A phenylalanine on a helix of the target, a ubiquinone-binding protein from a Moraxellaceae bacterium, was the centrepiece of this binding site. Both helices of a 65-residue minibinder gathered side chains around its ring. Every structure and binding verdict here came from computation, with nothing measured.

Target sequence: MSQAITRTVLVPYSAQEMYDLVCDVARYREFLPGCISSEVVASGETELIGRMTITRMGVTQHMVSRNRMQAPSRIDIEYVEGPFEHLVAHWLFEPLQEKACKVTFSMEFSVQQRFLQFAVNAAVQQGANETVDAFHKRAGQIYGKR

Starting binder: EKKFNLSREEALKFLENIKRIFEEKYDEEKEKFLADGGTEEEFEEYWGEKKNGTIKYFKDEYLNN

That phenylalanine was F118, on the same target helix as F115, L116 and A119. The binder's first helix also covered the target's M57, G58 and V59, while its N-terminal loop lay along the target's Q112 and Q113. Each mutant was made from, and compared with, the parent sequence, meaning the best design up to that point.

The mutant with W47T and F58M was predicted to be strongly destabilizing for binding. In the parent's second helix, W47 had rested against the target's F118 and F58 against its F115. The mutant could not be placed reliably on the target. Losing aromatic partners for those rings is a plausible cause, though the blame cannot be divided between the replacements.

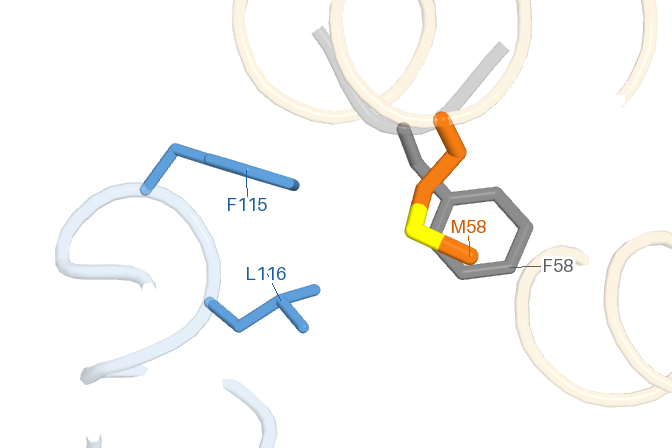
F58M overlaid on the parent's pose, with the old side chain in gray, the new one in orange, and the target's F115 and L116 in blue. In every panel, a dashed line is a polar contact in that particular model; a bond that most other predictions lack is treated as absent in the text.

What E10Y and E29Q did, basically, was cut predicted binding sharply. Both glutamates sat on the binder's first helix, E10 touching the target's V59 and E29 its F118. One replacement added a bulky ring and each removed a negative charge, but with no dependable model of the new complex, the contacts leave the loss unexplained.

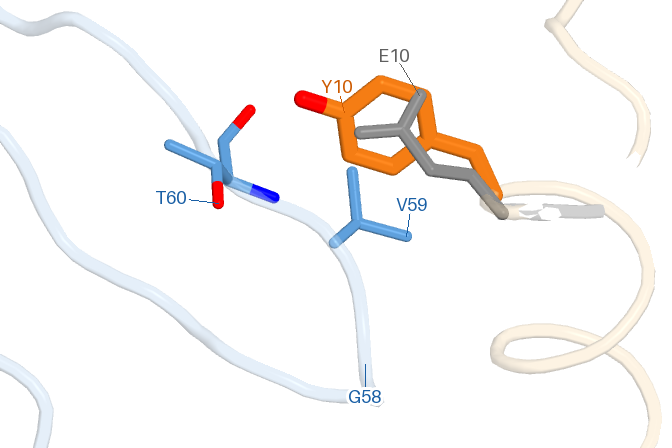
E10Y superimposed on the parent's pose, beside the target's G58, V59 and T60.

Pairing E29Q with W47F gave a large computed regression from the parent sequence. Both original side chains had touched the target's F118, and no convincing bound arrangement emerged without them. Phenylalanine may be too small to stand in for tryptophan, although E29Q, shared with the previous mutant, could equally have been responsible.

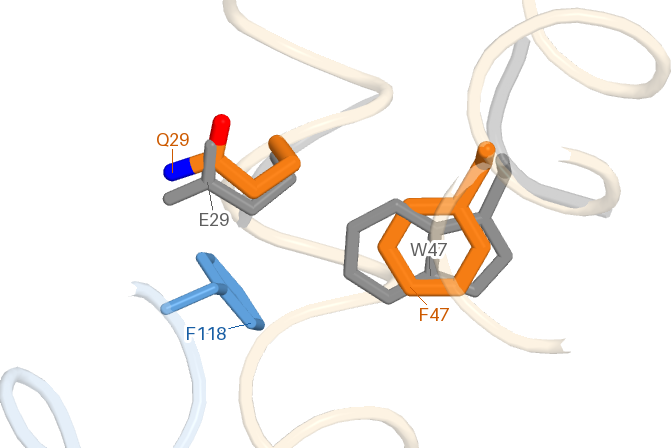
E29Q and W47F laid onto the parent's pose around the target's F118.

The sequence containing Y57I was predicted to bind the target far more loosely. Y57, on the binder's second helix, had leaned on the target's F115, and where the isoleucine would sit was uncertain. A side chain that branches close to the backbone may have fitted poorly at this spot in the helix.

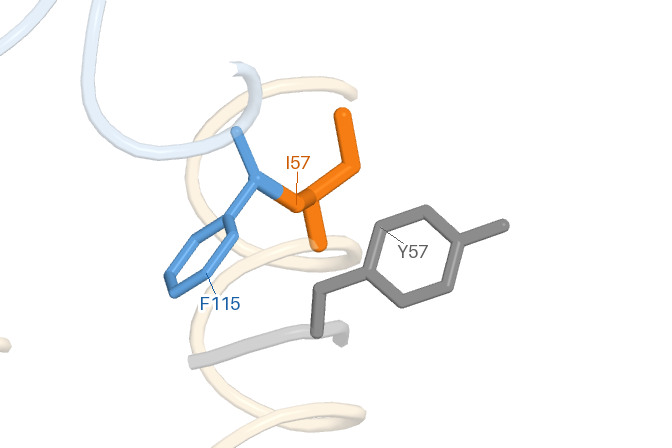
Y57I next to the target's F115.

Against the parent sequence, the mutant with K2A and L6S lost heavily on predicted affinity. In the binder's opening loop, K2 had hydrogen-bonded through its backbone to the target's Q112, and L6 had covered the target's V59. No trustworthy complex resulted. Since alanine can still make a backbone bond, suspicion leans toward the loss of leucine's greasy surface.

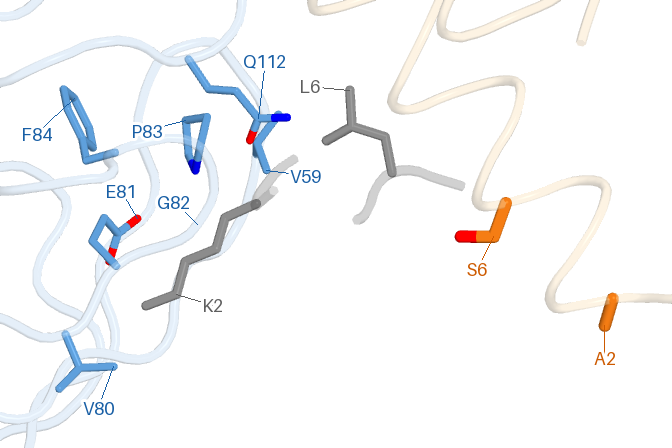
K2A and L6S on the parent's pose, with target residues including V59, P83, F84 and Q112.

It would seem that E61K left modelled affinity much lower. From the second helix, E61 had hydrogen-bonded to the target's Q113 and touched its F115. Lysine reverses the charge and its side chain cannot accept a hydrogen bond, which may be why this mutant found no well-defined position on the target.

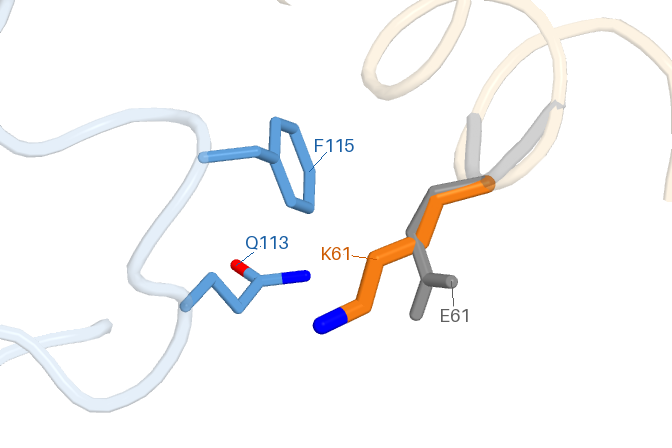
E61K overlaid on the parent's pose near the target's Q113 and F115.

The combination of F4L and F14Q was computed to destabilize binding severely. The binder's F4 had reached from the loop to the target's P83 and L116, while F14, on the first helix, had met the target's M57, V59 and L116. The new contacts were unresolved, but shrinking one side chain and making the other polar probably weakened this hydrophobic cluster.

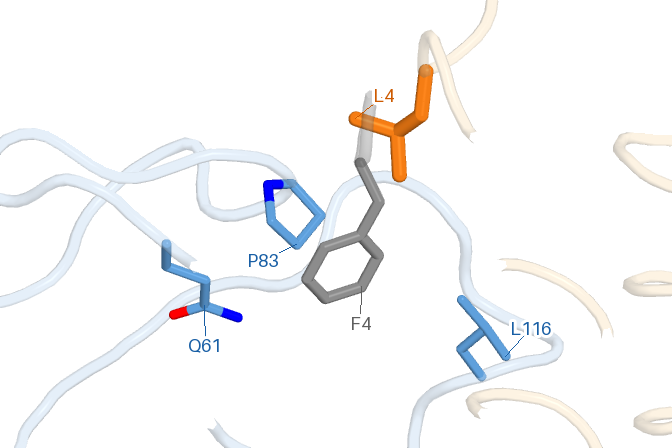
F4L set onto the parent's pose among the target's Q61, P83 and L116.

What E1N and E24R did was boost predicted binding. At the binder's tip, E1 had touched and hydrogen-bonded to the target's Q112, and N1 bonded to it through the backbone instead. On the first helix, E24 had only grazed the target's Q126, whereas the longer R24, a good donor, hydrogen-bonded to it.

Elsewhere, the binder's Y57 gained a hydrogen bond to the target's Q113 and contact with Q113 and L116. The binder's F14 let go of L116, and its F58 and E61 left the target's F115. The arginine's bond is an appealing explanation, but neither replacement was tested alone. Both entered the parent sequence.

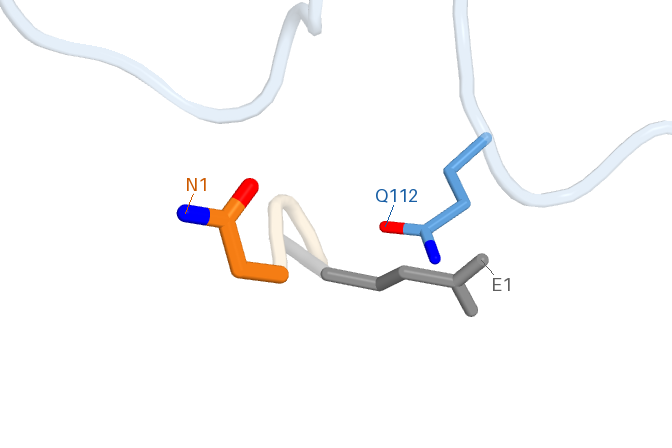
E1N beside the target's Q112.

The mutant carrying L6I, K13L and F22M marked a steep predicted regression from this new parent. The binder's L6 had met the target's V59, while K13 and F22 on the first helix had met the target's G58 and F118 respectively. All the incoming side chains were hydrophobic, yet the binding mode became uncertain, suggesting that greasiness alone was not enough.

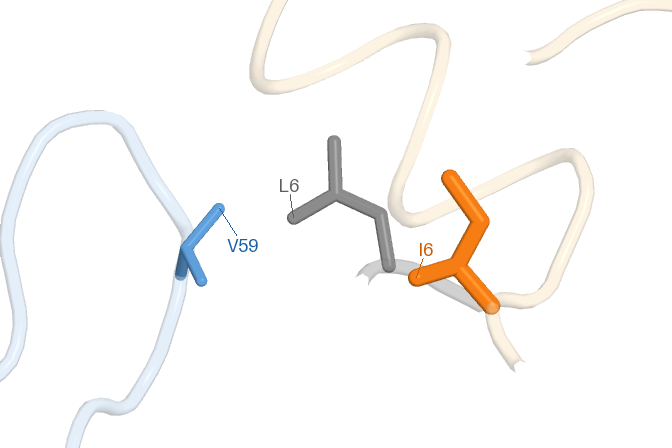
L6I superimposed on the parent's pose at the target's V59.

The sequence containing K2L, K50Y and Y62Q bound much more loosely in the prediction. The binder's K2 had lain against the target's F84 and E85 and made a backbone bond to its Q112. On the second helix, K50 had touched the target's F118 and Y62 had hydrogen-bonded to its Q113. With such scattered changes and no reliable complex, the cause stayed open.

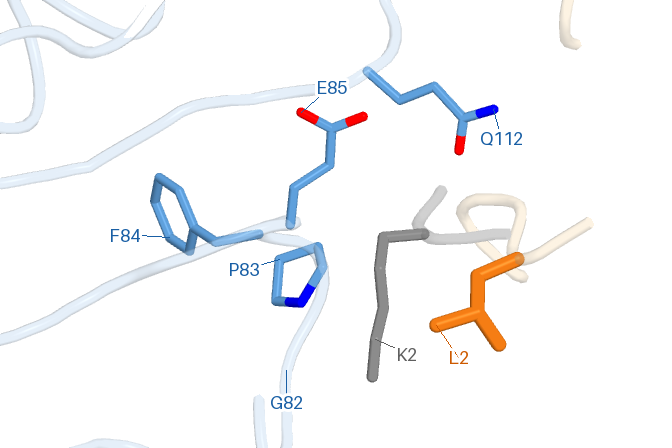
K2L on the parent's pose, near target residues including F84, E85 and Q112.

Against the parent sequence, K3D with N17S lost by a wide margin on computed affinity. The binder's K3 had rested on the target's Q113, and N17, on the first helix, had touched the target's M57 and hydrogen-bonded to its backbone. The mutant could not be positioned with confidence, so the contacts do not show why the shorter side chains fared poorly here.

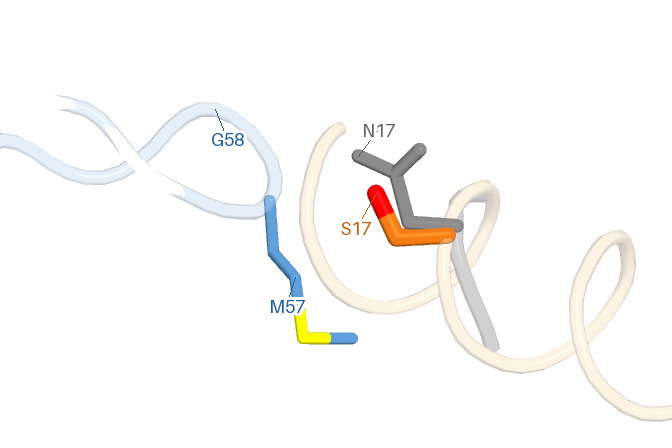
N17S laid onto the parent's pose beside the target's M57 and G58.

I18F appeared to leave predicted affinity far lower. I18 had pointed from the first helix onto the target's A119, and no credible bound structure was found with phenylalanine there. An alanine lets a neighbouring helix come close, so there was probably too little room for the ring.

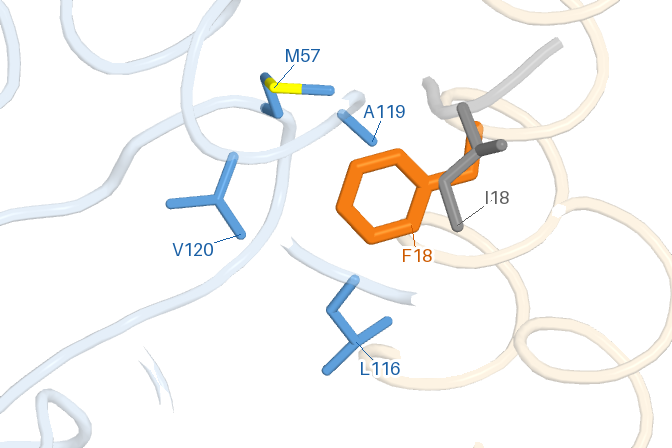
I18F among the target's M57, L116, A119 and V120.

The mutant with K3D, N17S and Y57D was predicted to be stabilizing for binding. The binder's D3 hydrogen-bonded to the target's Q112, where K3 had leaned on Q113. S17 stayed against the target's M57 without asparagine's hydrogen bond. D57 kept tyrosine's contact with the target's F115 but gave up Q113 and L116. Meanwhile the binder's F14 and F58 returned to the target's L116 and F115 respectively, R24 settled against its Q126, and K2 released its F84, E85 and Q112.

K3D and N17S had fared poorly on this same parent, so adding Y57D made the difference in their company. Perhaps the small, polar aspartate let neighbouring rings reseat in a way isoleucine had not, though Y57I was tested in another background. All three replacements were carried forward.

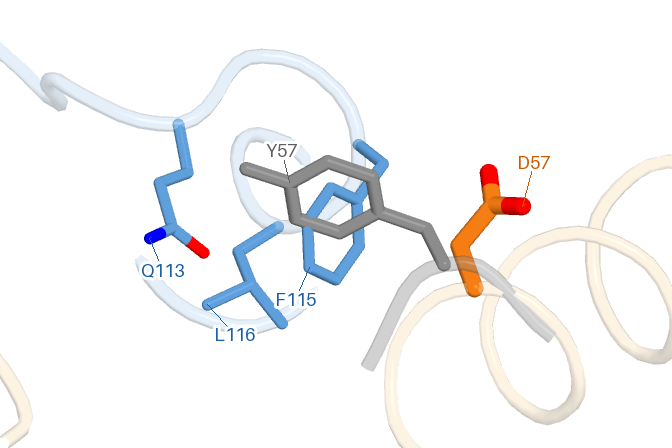
Y57D with the target's Q113, F115 and L116.

What F14V did was greatly reduce expected binding. The binder's F14 had spanned the target's M57, V59 and L116, linking separate stretches of the site. Valine is hydrophobic but much shorter, and although its contacts could not be established, it probably lacked the reach to bridge them.

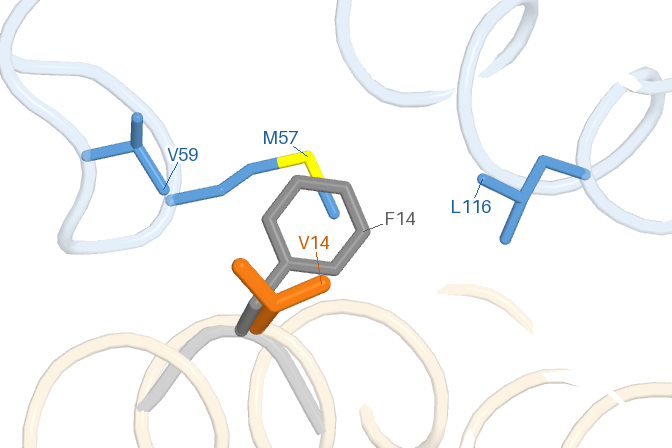
F14V overlaid on the parent's pose, facing the target's M57, V59 and L116.

Together, I18M, K25L and Y62N produced a major regression in modelled binding. The binder's I18 had sat on the target's A119, K25 had stretched along its F118 and A122, and Y62 had merely brushed its Q113 and F115. The mutant had no clear placement. Disturbed packing between the first helix and the target's helix is one possible reading.

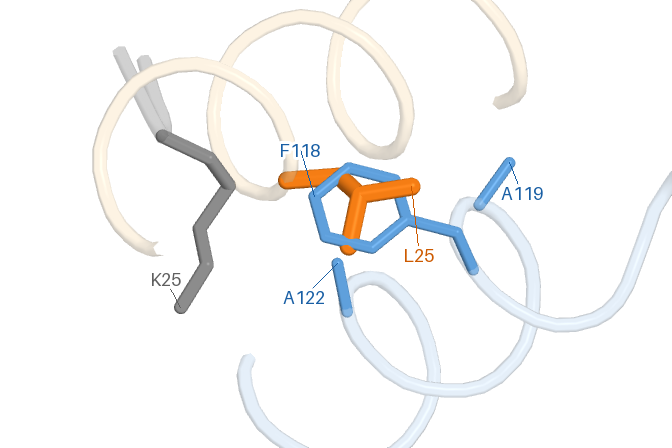
K25L set onto the parent's pose by the target's F118, A119 and A122.

The sequence containing I21D and R24N was expected to hold the target far more loosely. On the first helix, I21 had covered the target's A119 and R24 had reached its Q126. No dependable complex emerged. Burying an aspartate against alanine would be costly, and asparagine may have been too short to replace arginine.

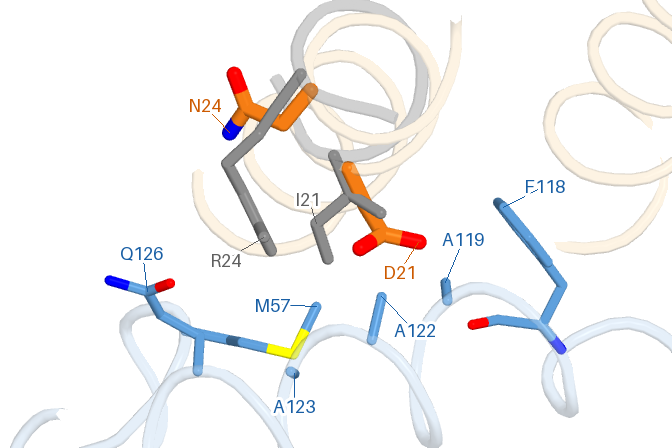
I21D and R24N on the parent's pose, with target residues including A119, A122 and Q126.

Against the parent sequence, the mutant with L6V, S17D and Y62W lost badly on predicted affinity. The binder's L6 had touched the target's V59 and S17 its M57, while Y62 had skimmed its Q113 and F115. The new arrangement was uncertain. A shorter side chain at V59, a charge beside M57 or tryptophan's bulk could each have contributed.

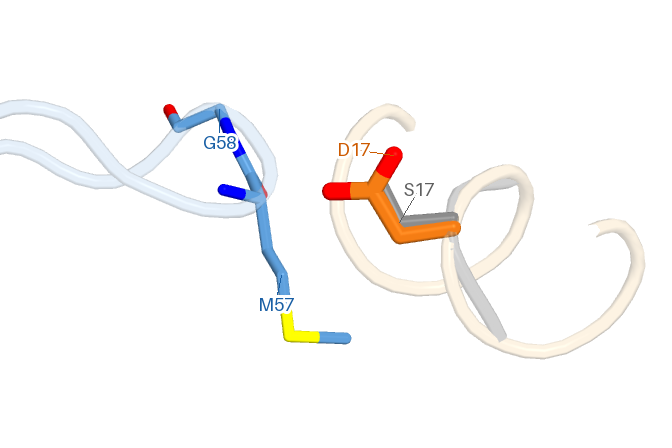
S17D superimposed on the parent's pose next to the target's M57 and G58.

It would seem that K50L left predicted affinity higher. Like the lysine before it, L50 on the second helix lay against the target's F118. Leucine presumably suited the ring by offering a compact hydrocarbon surface with no charge to bury. The earlier K50Y was bulkier, but came with other replacements and makes an imperfect comparison.

Farther away, the binder's K2 gained contact with the target's Q113, and D3 met the target's V111 and hydrogen-bonded to the backbone of Q112. The binder's F14 slipped off the target's L116. K50L was kept.

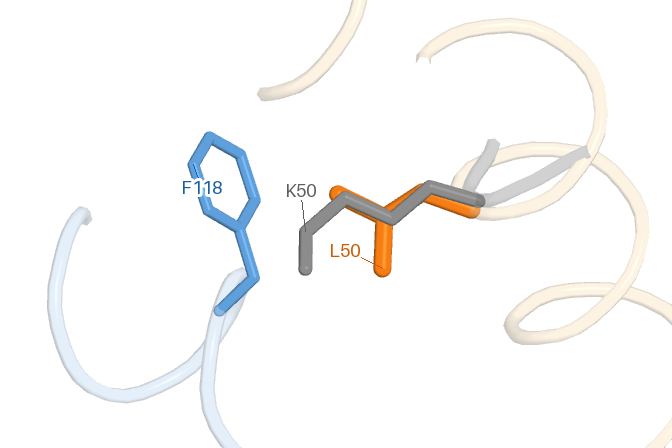
K50L against the target's F118.

The best design overall therefore carried E1N, K3D, N17S, E24R, K50L and Y57D. It was predicted to bind far better than the start, with a confidently modelled interface.

Final binder: NKDFNLSREEALKFLESIKRIFERKYDEEKEKFLADGGTEEEFEEYWGELKNGTIKDFKDEYLNN

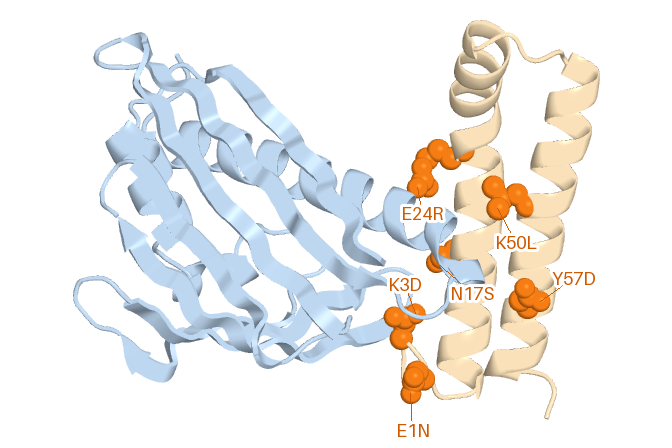
The whole final complex, with the target in pale blue, the binder in pale orange and the side chains that differ from the start as orange spheres.

For this target, the predictions favor close hydrophobic cover of F118, supplied by the binder's F22, W47 and L50 and flanked by K25 and E29. Leucine at position 50 was the only replacement to help on its own. The target's F115 was met by the binder's F58, D57 and E61, with T54 bonding to its backbone. The favored binder also kept isoleucines at 18 and 21 over the target's A119, a full ring at 14 against its M57 and V59, leucine at 6 on V59, and phenylalanine at 4 on its L116 and V120.

Around that core, the predictions favor hydrogen-bonding partners: the binder's D3 for the target's Q112 and Q113, Y62 for Q113, R24 for Q126, and S17, which bonded to the backbone of the target's M57 in the final model. D3 and S17 were favored only alongside D57. The single replacements argue against a bulky ring at binder position 18, a small side chain at 14, isoleucine at 57 and lysine at 61. More tentatively, the combined ones argue against stripping away the binder's aromatic rings at 22, 47 and 58, or placing a charge against the target's A119.